A tryptophan on one helix of SdhE, an FAD assembly factor from Parvibaculaceae, offers a binder the largest aromatic side chain a protein can have. The site around it mixes charged and nonpolar helical residues with a loop carrying valine, proline and alanine.

The target sequence is: MTDNTPSYESSTLDDDARRRRIKFRAWHRGIKENDLILGTFADAYVEDLTTDDLTDFEQLMEAPDQDVYGWISNTKPVPDNYKTNLMTRLQSHIVPARTRLER

The starting design, an 80-residue minibinder, is: SRLEELLRTLAPLVDQNIAFFREQGISDTAEIYERILDIFEPIITQYIKNMLPSASEEEKREFFARFRAMLRERLAAFNQ

A model of the two together, with the target as the first chain:
């Protein structure tokens, strides 16, 4: 009965293609800063990202490149809908000891 | 060139990191230098592998020397 549902093995092949597509998109941005940051991040970590992280990465790459750069580099405030585990990992990719201290 | 553009792309990220480590209370220039190398040398290596796969070992050594020189120059500017 449960074996007739779409198996995770079929989703695994789609998931591998999804990760390759994310890497391709990450290296082909509209500004060179994002090629550097997103491309190297994807190469290093895309295999370790959860399904939720992949969804968030795809969503992030729909945003304008100038905004993405500003968020990752902390020169613009991150909108709530992009305050994700993925964003935290991207910020840490270029500044690993990012600290938000409570007073 | 693509390598010169890479240096220009890295420069503001380096400045952000120098400011960040100083904000964290690290004032030792040598320590900040080493921490920034630890962040960016793997990133640079991966960028060159993907975008400049035909770069010679000499060209890579030259780039890293230039990156380190740029980092030293920016750290010196913070010393006044």
């Amino acid at each position: 009965m449960t074996d007739n549902t779409p198996s995770y093995e079929s989703s695994t092949l789609d998931d591998d293609a999804r990760r390759r597509r994310i890497k391709f998109r990450a290296w082909h941005r509209g500004i060179k800063e994002n090629d550097l940051i997103l491309g190297t991040f994807a190469d290093a970590y895309v295999e370790d990202l959860t399904t939720d992280d992949l969804t968030d990465f795809e969503q992030l790459m729909e945003a304008p490149d100038q905004d993405v750069y500003g968020w990752i580099s902390n020169t613009k405030p991150v909108p709530d809908n992009y305050k994700t585990n993925l964003m935290t990992r991207l910020q840490s990719h270029i500044v690993p000891a990012r600290t938000r201290l409570e007073r | 060139s693509r390598l010169e553009e890479l240096l220009r792309t890295l420069a503001p990220l380096v400045d952000q990191n120098i400011a960040f480590f100083r904000e964290q209370g690290i004032s030792d220039t040598a320590e900040i230098y080493e921490r920034i190398l630890d962040i960016f040398e793997p990133i640079i290596t991966q960028y060159i592998k993907n975008m400049l796969p035909s770069a010679s070992e000499e060209e890579k050594r030259e780039f890293f020397a230039r990156f380190r020189a740029m980092l030293r120059e920016r750290l010196a500017a913070f010393n006044q």

All structures and outcomes here come from computation, so stronger and weaker describe predictions, with no affinity measured.

The binder uses two helices. The first runs past the target's Lys32, Glu33, Leu36 and Ser73 toward the loop at Val95 to Ala97. The second lies against the target's Trp27, Leu36, Thr40 and Asp43, and also reaches His93, Ile94 and Pro96. Each design mutates the current lead, initially the starting sequence, and is compared with it.

The first design carries Phe21His, on the binder's first helix, and the modelled interaction gets weaker. Phenylalanine has no steady contact with the target here, while histidine rests against the target's Pro96. The added contact does not account for the setback, and the starting design remains the lead.

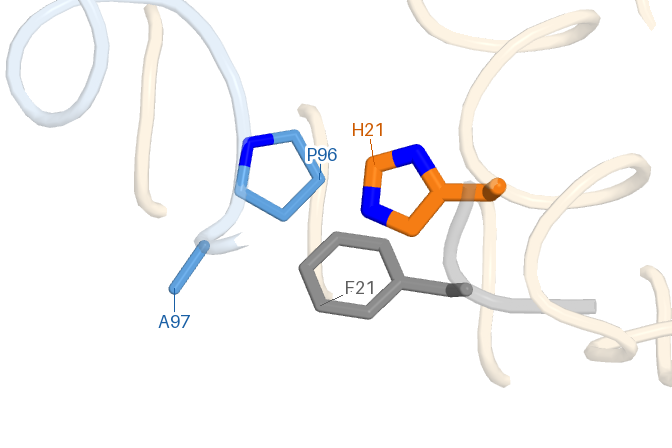
Phe21His beside the target's Pro96 and Ala97, with the old side chain in gray, the new one in orange and target residues in blue. Each close-up shows one of several predicted models, with close polar atoms joined by dashes; the text counts only contacts that most of the models share.

With Gln46Thr, on the second helix, the modelled interaction gets stronger. Glutamine lies against the target's Thr40 and Asp43 and hydrogen-bonds to the aspartate. Threonine gives up that bond, keeps both neighbours and also touches Trp27. A compact side chain against the tryptophan may be worth more than a hydrogen bond from a long, flexible one that must compete with water. This design becomes the current lead.

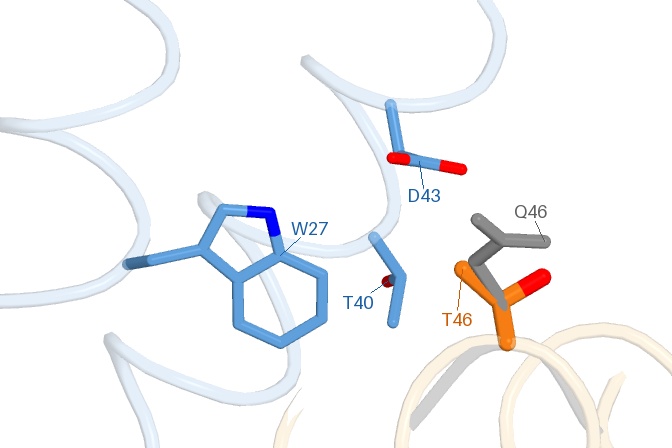
Gln46Thr with the target's Trp27, Thr40 and Asp43.

Pro12Lys, in the first helix, makes the modelled interaction much weaker. The proline only grazes the target's Tyr69, whereas lysine forms a salt bridge with Glu33. That looks like a good trade, so the contacts leave the result unexplained. Proline's rigid ring may shape the helix in a way that suits this surface. The lead keeps it.

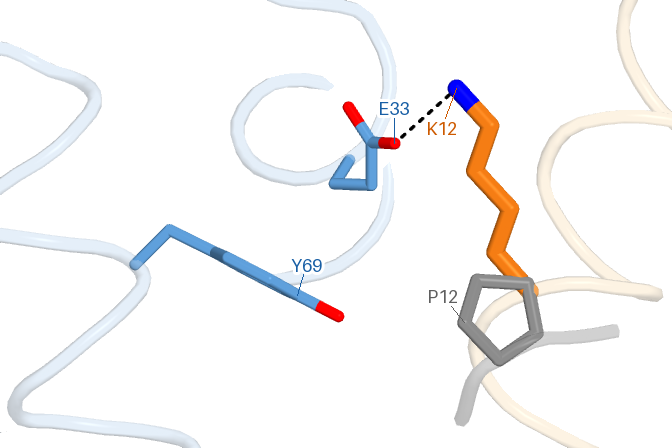
Pro12Lys with the target's Glu33 and Tyr69.

Next is Tyr47Val, on the second helix, and the modelled interaction weakens sharply. Tyrosine sits against the target's Trp27 and Leu36, but with valine the binder can no longer be placed reliably. Valine is nonpolar yet much shorter, and probably cannot cover the surface that the ring does. The mutation is dropped.

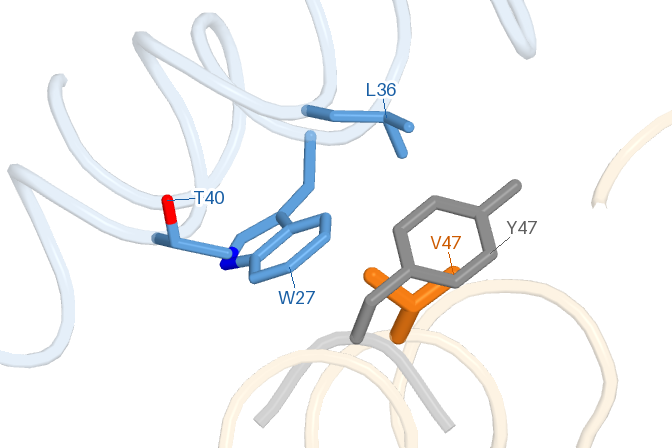
Tyr47Val with the target's Trp27, Leu36 and Thr40.

Tyr47His also gives a much weaker modelled interaction. Again the predicted arrangement is too uncertain to read new contacts from. Histidine retains an aromatic ring, but a smaller and more polar one, which suggests that meeting the target's Trp27 and Leu36 takes more than aromatic character. Tyrosine stays.

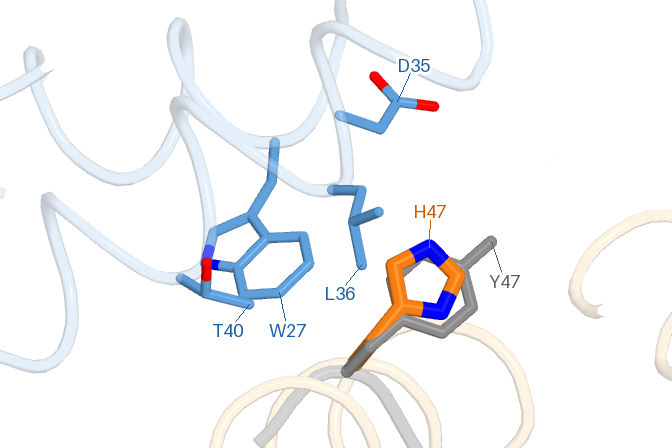
Tyr47His with the target's Trp27, Asp35, Leu36 and Thr40.

Phe21Leu leaves the modelled interaction about the same. In the current lead, Phe21 does touch the target's Pro96, and leucine takes over that contact. Elsewhere, the binder's Asn17 gains a contact with Pro96 and its Gln24 hydrogen-bonds to the target's Arg98, with no net benefit. An aliphatic side chain seems to serve as well as a ring here, and the lead is unchanged.

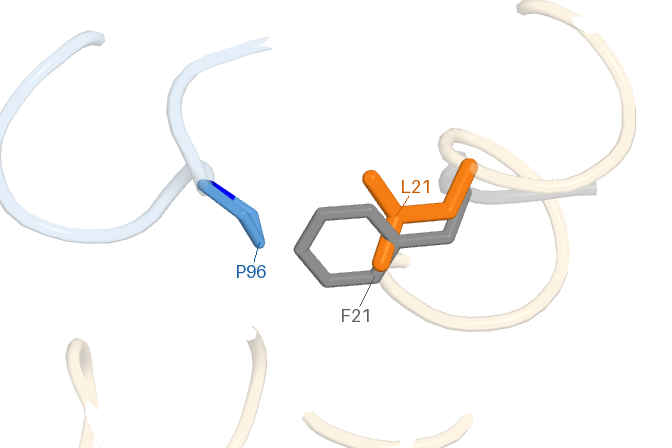
Phe21Leu beside the target's Pro96.

Thr9Ile, on the first helix, strengthens the modelled interaction. Threonine touches the target's Glu33, and isoleucine reaches Lys32 as well. Although both target residues are charged at their tips, their stems are hydrocarbon, and a larger nonpolar side chain can plausibly cover those better. The current lead now carries both Gln46Thr and Thr9Ile.

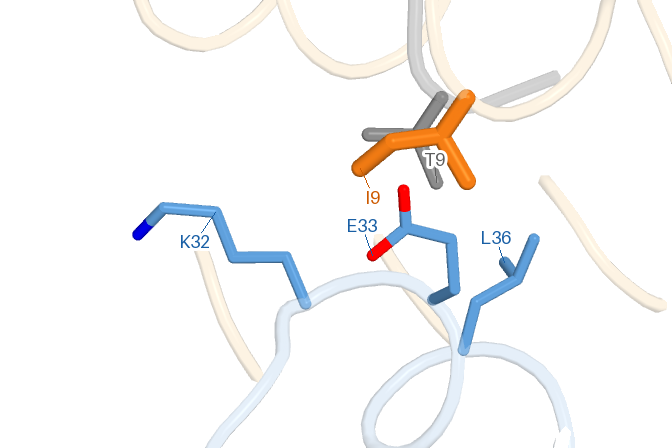
Thr9Ile with the target's Lys32, Glu33 and Leu36.

The modelled interaction gets much weaker with Leu13Val, one turn along the same helix. Leucine lightly brushes the target's Leu36, Tyr69 and Ile94, while valine settles against Ile94 alone. The contacts hardly explain so large a change. Leucine may fill the space among those residues or support the binder's own helix better than valine does, and it is retained.

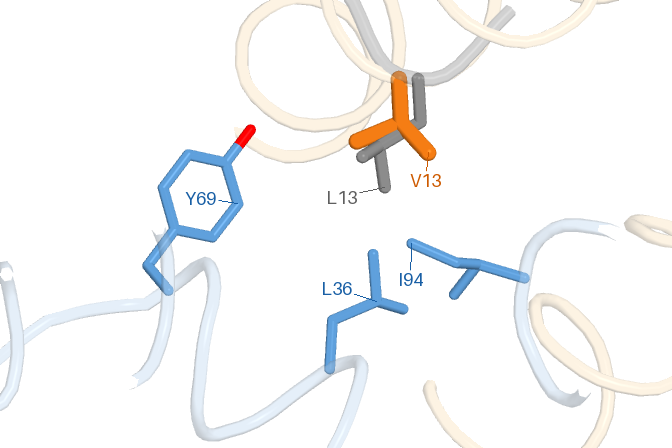
Leu13Val with the target's Leu36, Tyr69 and Ile94.

For Tyr47Asp, the modelled interaction is far weaker. Tyrosine's contacts with the target's Trp27 and Leu36 give way to a complex with no dependable arrangement. Aspartate removes the broad ring and brings a negative charge to a nonpolar patch near the target's Asp35. Since uncharged replacements also fare badly, charge need not be the main cause. The lead stands.

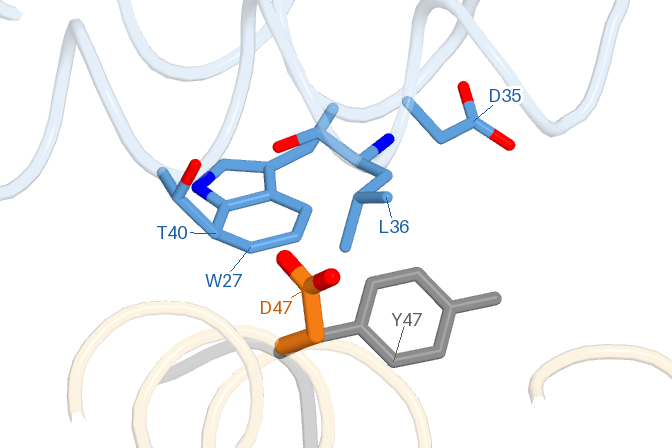
Tyr47Asp laid onto the earlier design's pose, with the target's Trp27, Asp35, Leu36 and Thr40.

Ile39Gln, on the second helix, makes little difference to the modelled interaction. Isoleucine nestles against the target's Ile94 and Pro96. Glutamine keeps the proline contact and exchanges the other for hydrogen bonds to the backbone of Ser92 and His93. Polar bonding apparently makes up for the lost nonpolar contact without exceeding it, so the lead keeps isoleucine.

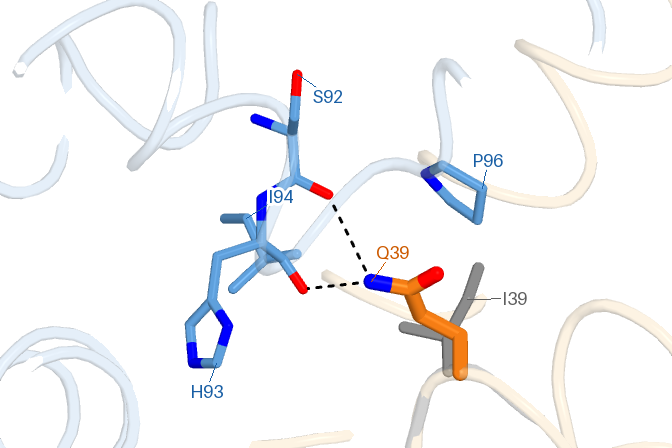
Ile39Gln with the target's Ser92, His93, Ile94 and Pro96.

After Asn50His, further down that helix, the modelled interaction is essentially unchanged. Asparagine touches the target's Trp27 and hydrogen-bonds to Asp43, and histidine keeps only the tryptophan contact. As at binder position 46, a bond to Asp43 looks dispensable, though the new ring could be compensating. The mutation is not carried forward.

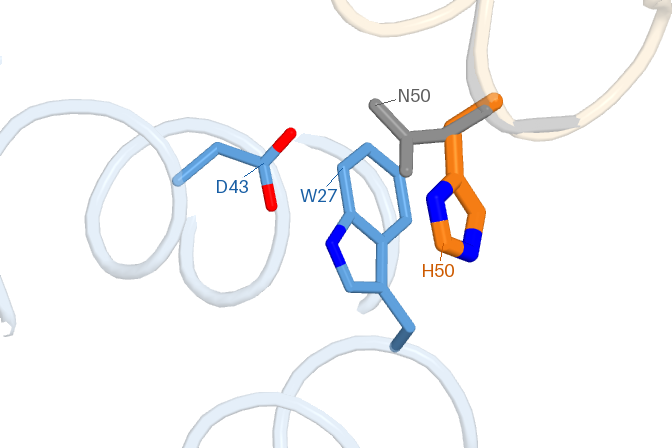
Asn50His with the target's Trp27 and Asp43.

Phe21His, now made on the lead with Ile9 and Thr46, leaves the modelled interaction roughly level. Both rings touch the target's Pro96, and the binder's Asn17 loses its contact with Val95. The same mutation was unfavorable in the starting design, so its effect may depend on the rest of the binder, though the contacts do not show how. Phenylalanine remains.

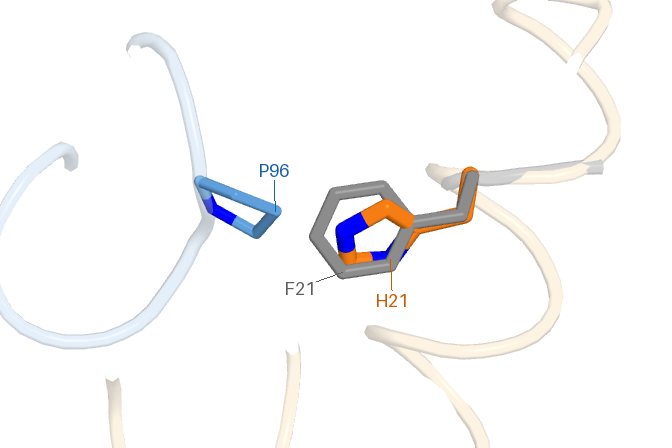
Phe21His beside the target's Pro96.

Tyr47Leu weakens the modelled interaction greatly. Leucine is a natural partner for the target's Trp27 and Leu36, yet the prediction finds no convincing placement for the binder. With valine, histidine and aspartate faring similarly, the likely requirement is the reach and broad, flat face of tyrosine, perhaps with help from its hydroxyl. The lead is unchanged.

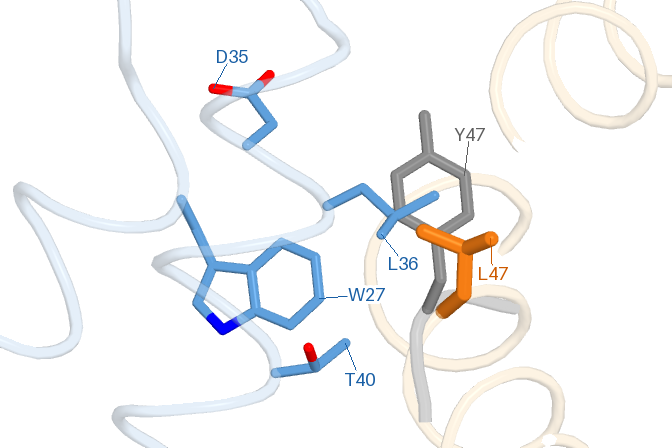
Tyr47Leu with the target's Trp27, Asp35, Leu36 and Thr40.

With Asn17Leu, on the first helix, the modelled interaction becomes much weaker. Asparagine hydrogen-bonds to the backbone of the target's Ile94 and lies against Val95, while the leucine design has no reliable docking position. Leucine is similar in size, but its side chain cannot hydrogen-bond, which suggests that this bond helps set the binder against the loop. Asparagine stays.

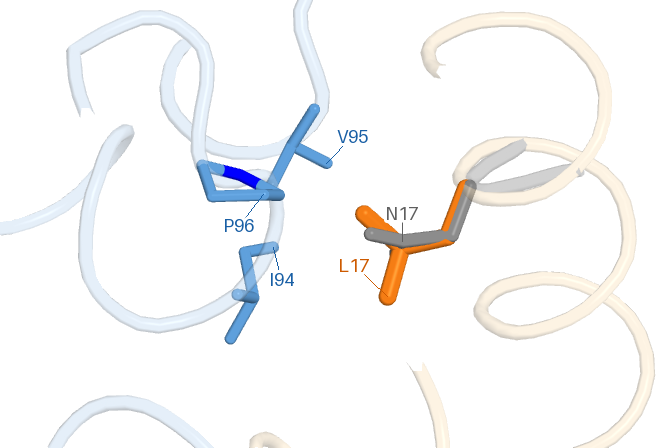
Asn17Leu laid onto the earlier design's pose, with the target's Ile94, Val95 and Pro96.

Ile43Val, on the second helix, yields a weaker modelled interaction. Isoleucine touches the target's Leu36, Thr40 and His93, and valine swaps His93 for Ile94. The first helix feels the change too. Its Leu10 loses the target's Leu36, Gln16 its bond to the Ser73 backbone, and Asn17 its contact with Val95. Meanwhile the binder's Leu13 gains Ile94, and Phe20 gains Arg98 and Leu101. Removing one methyl group seems to let the binder shift into a poorer fit, and the lead keeps isoleucine.

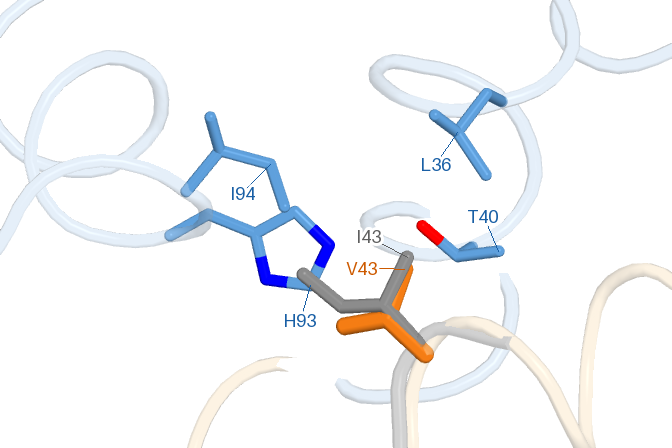
Ile43Val with the target's Leu36, Thr40, His93 and Ile94.

Phe20Val, on the first helix, holds the modelled interaction about steady. Phenylalanine spans the target's Val95, Pro96 and Ala97. Valine no longer reaches the alanine, and the binder's Asn17 loses its contact with Val95. A small nonpolar side chain appears sufficient over this loop, but it does not displace the lead.

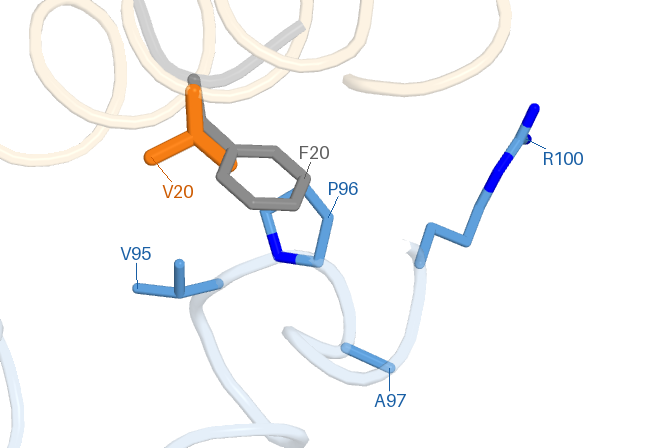
Phe20Val with the target's Val95, Pro96, Ala97 and Arg100.

The best design overall carries Thr9Ile and Gln46Thr. Its modelled interaction is much stronger than that of the starting design, and its interface is predicted with confidence.

Its sequence is: SRLEELLRILAPLVDQNIAFFREQGISDTAEIYERILDIFEPIITTYIKNMLPSASEEEKREFFARFRAMLRERLAAFNQ

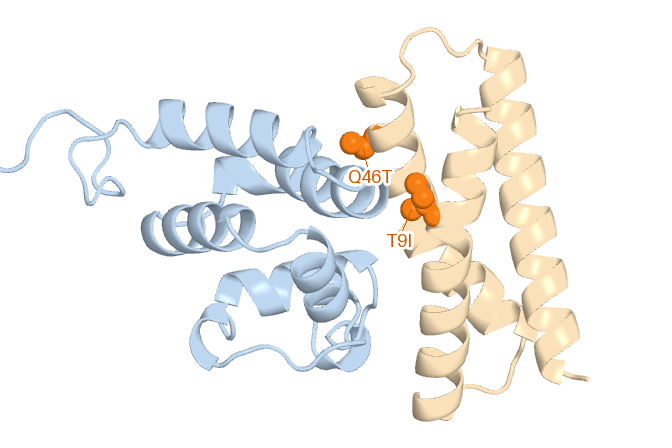
The final complex, with the target in pale blue, the binder in pale orange and the side chains changed by Thr9Ile and Gln46Thr as orange spheres.

The predictions favor a binder that covers the target's Trp27 and Leu36 closely. That means tyrosine at binder position 47, flanked by a compact threonine at 46 and a full-sized isoleucine at 43. On the first helix, they favor isoleucine at 9 against the target's Lys32 and Glu33, asparagine at 17 bonding to the backbone of Ile94, and keeping Pro12 and Leu13 despite their light contacts.

There is more freedom at binder positions 20, 39 and 50, where valine, glutamine and histidine respectively are tolerated. Position 21 accepts leucine, while histidine there gives mixed results. The predictions argue against smaller side chains at 13, 43 and 47, against losing the polar group at 17, and against trading Pro12 for a salt bridge. On this target, a new hydrogen bond or charge pair is no guarantee of stronger predicted binding, and both gains come with added side-chain packing.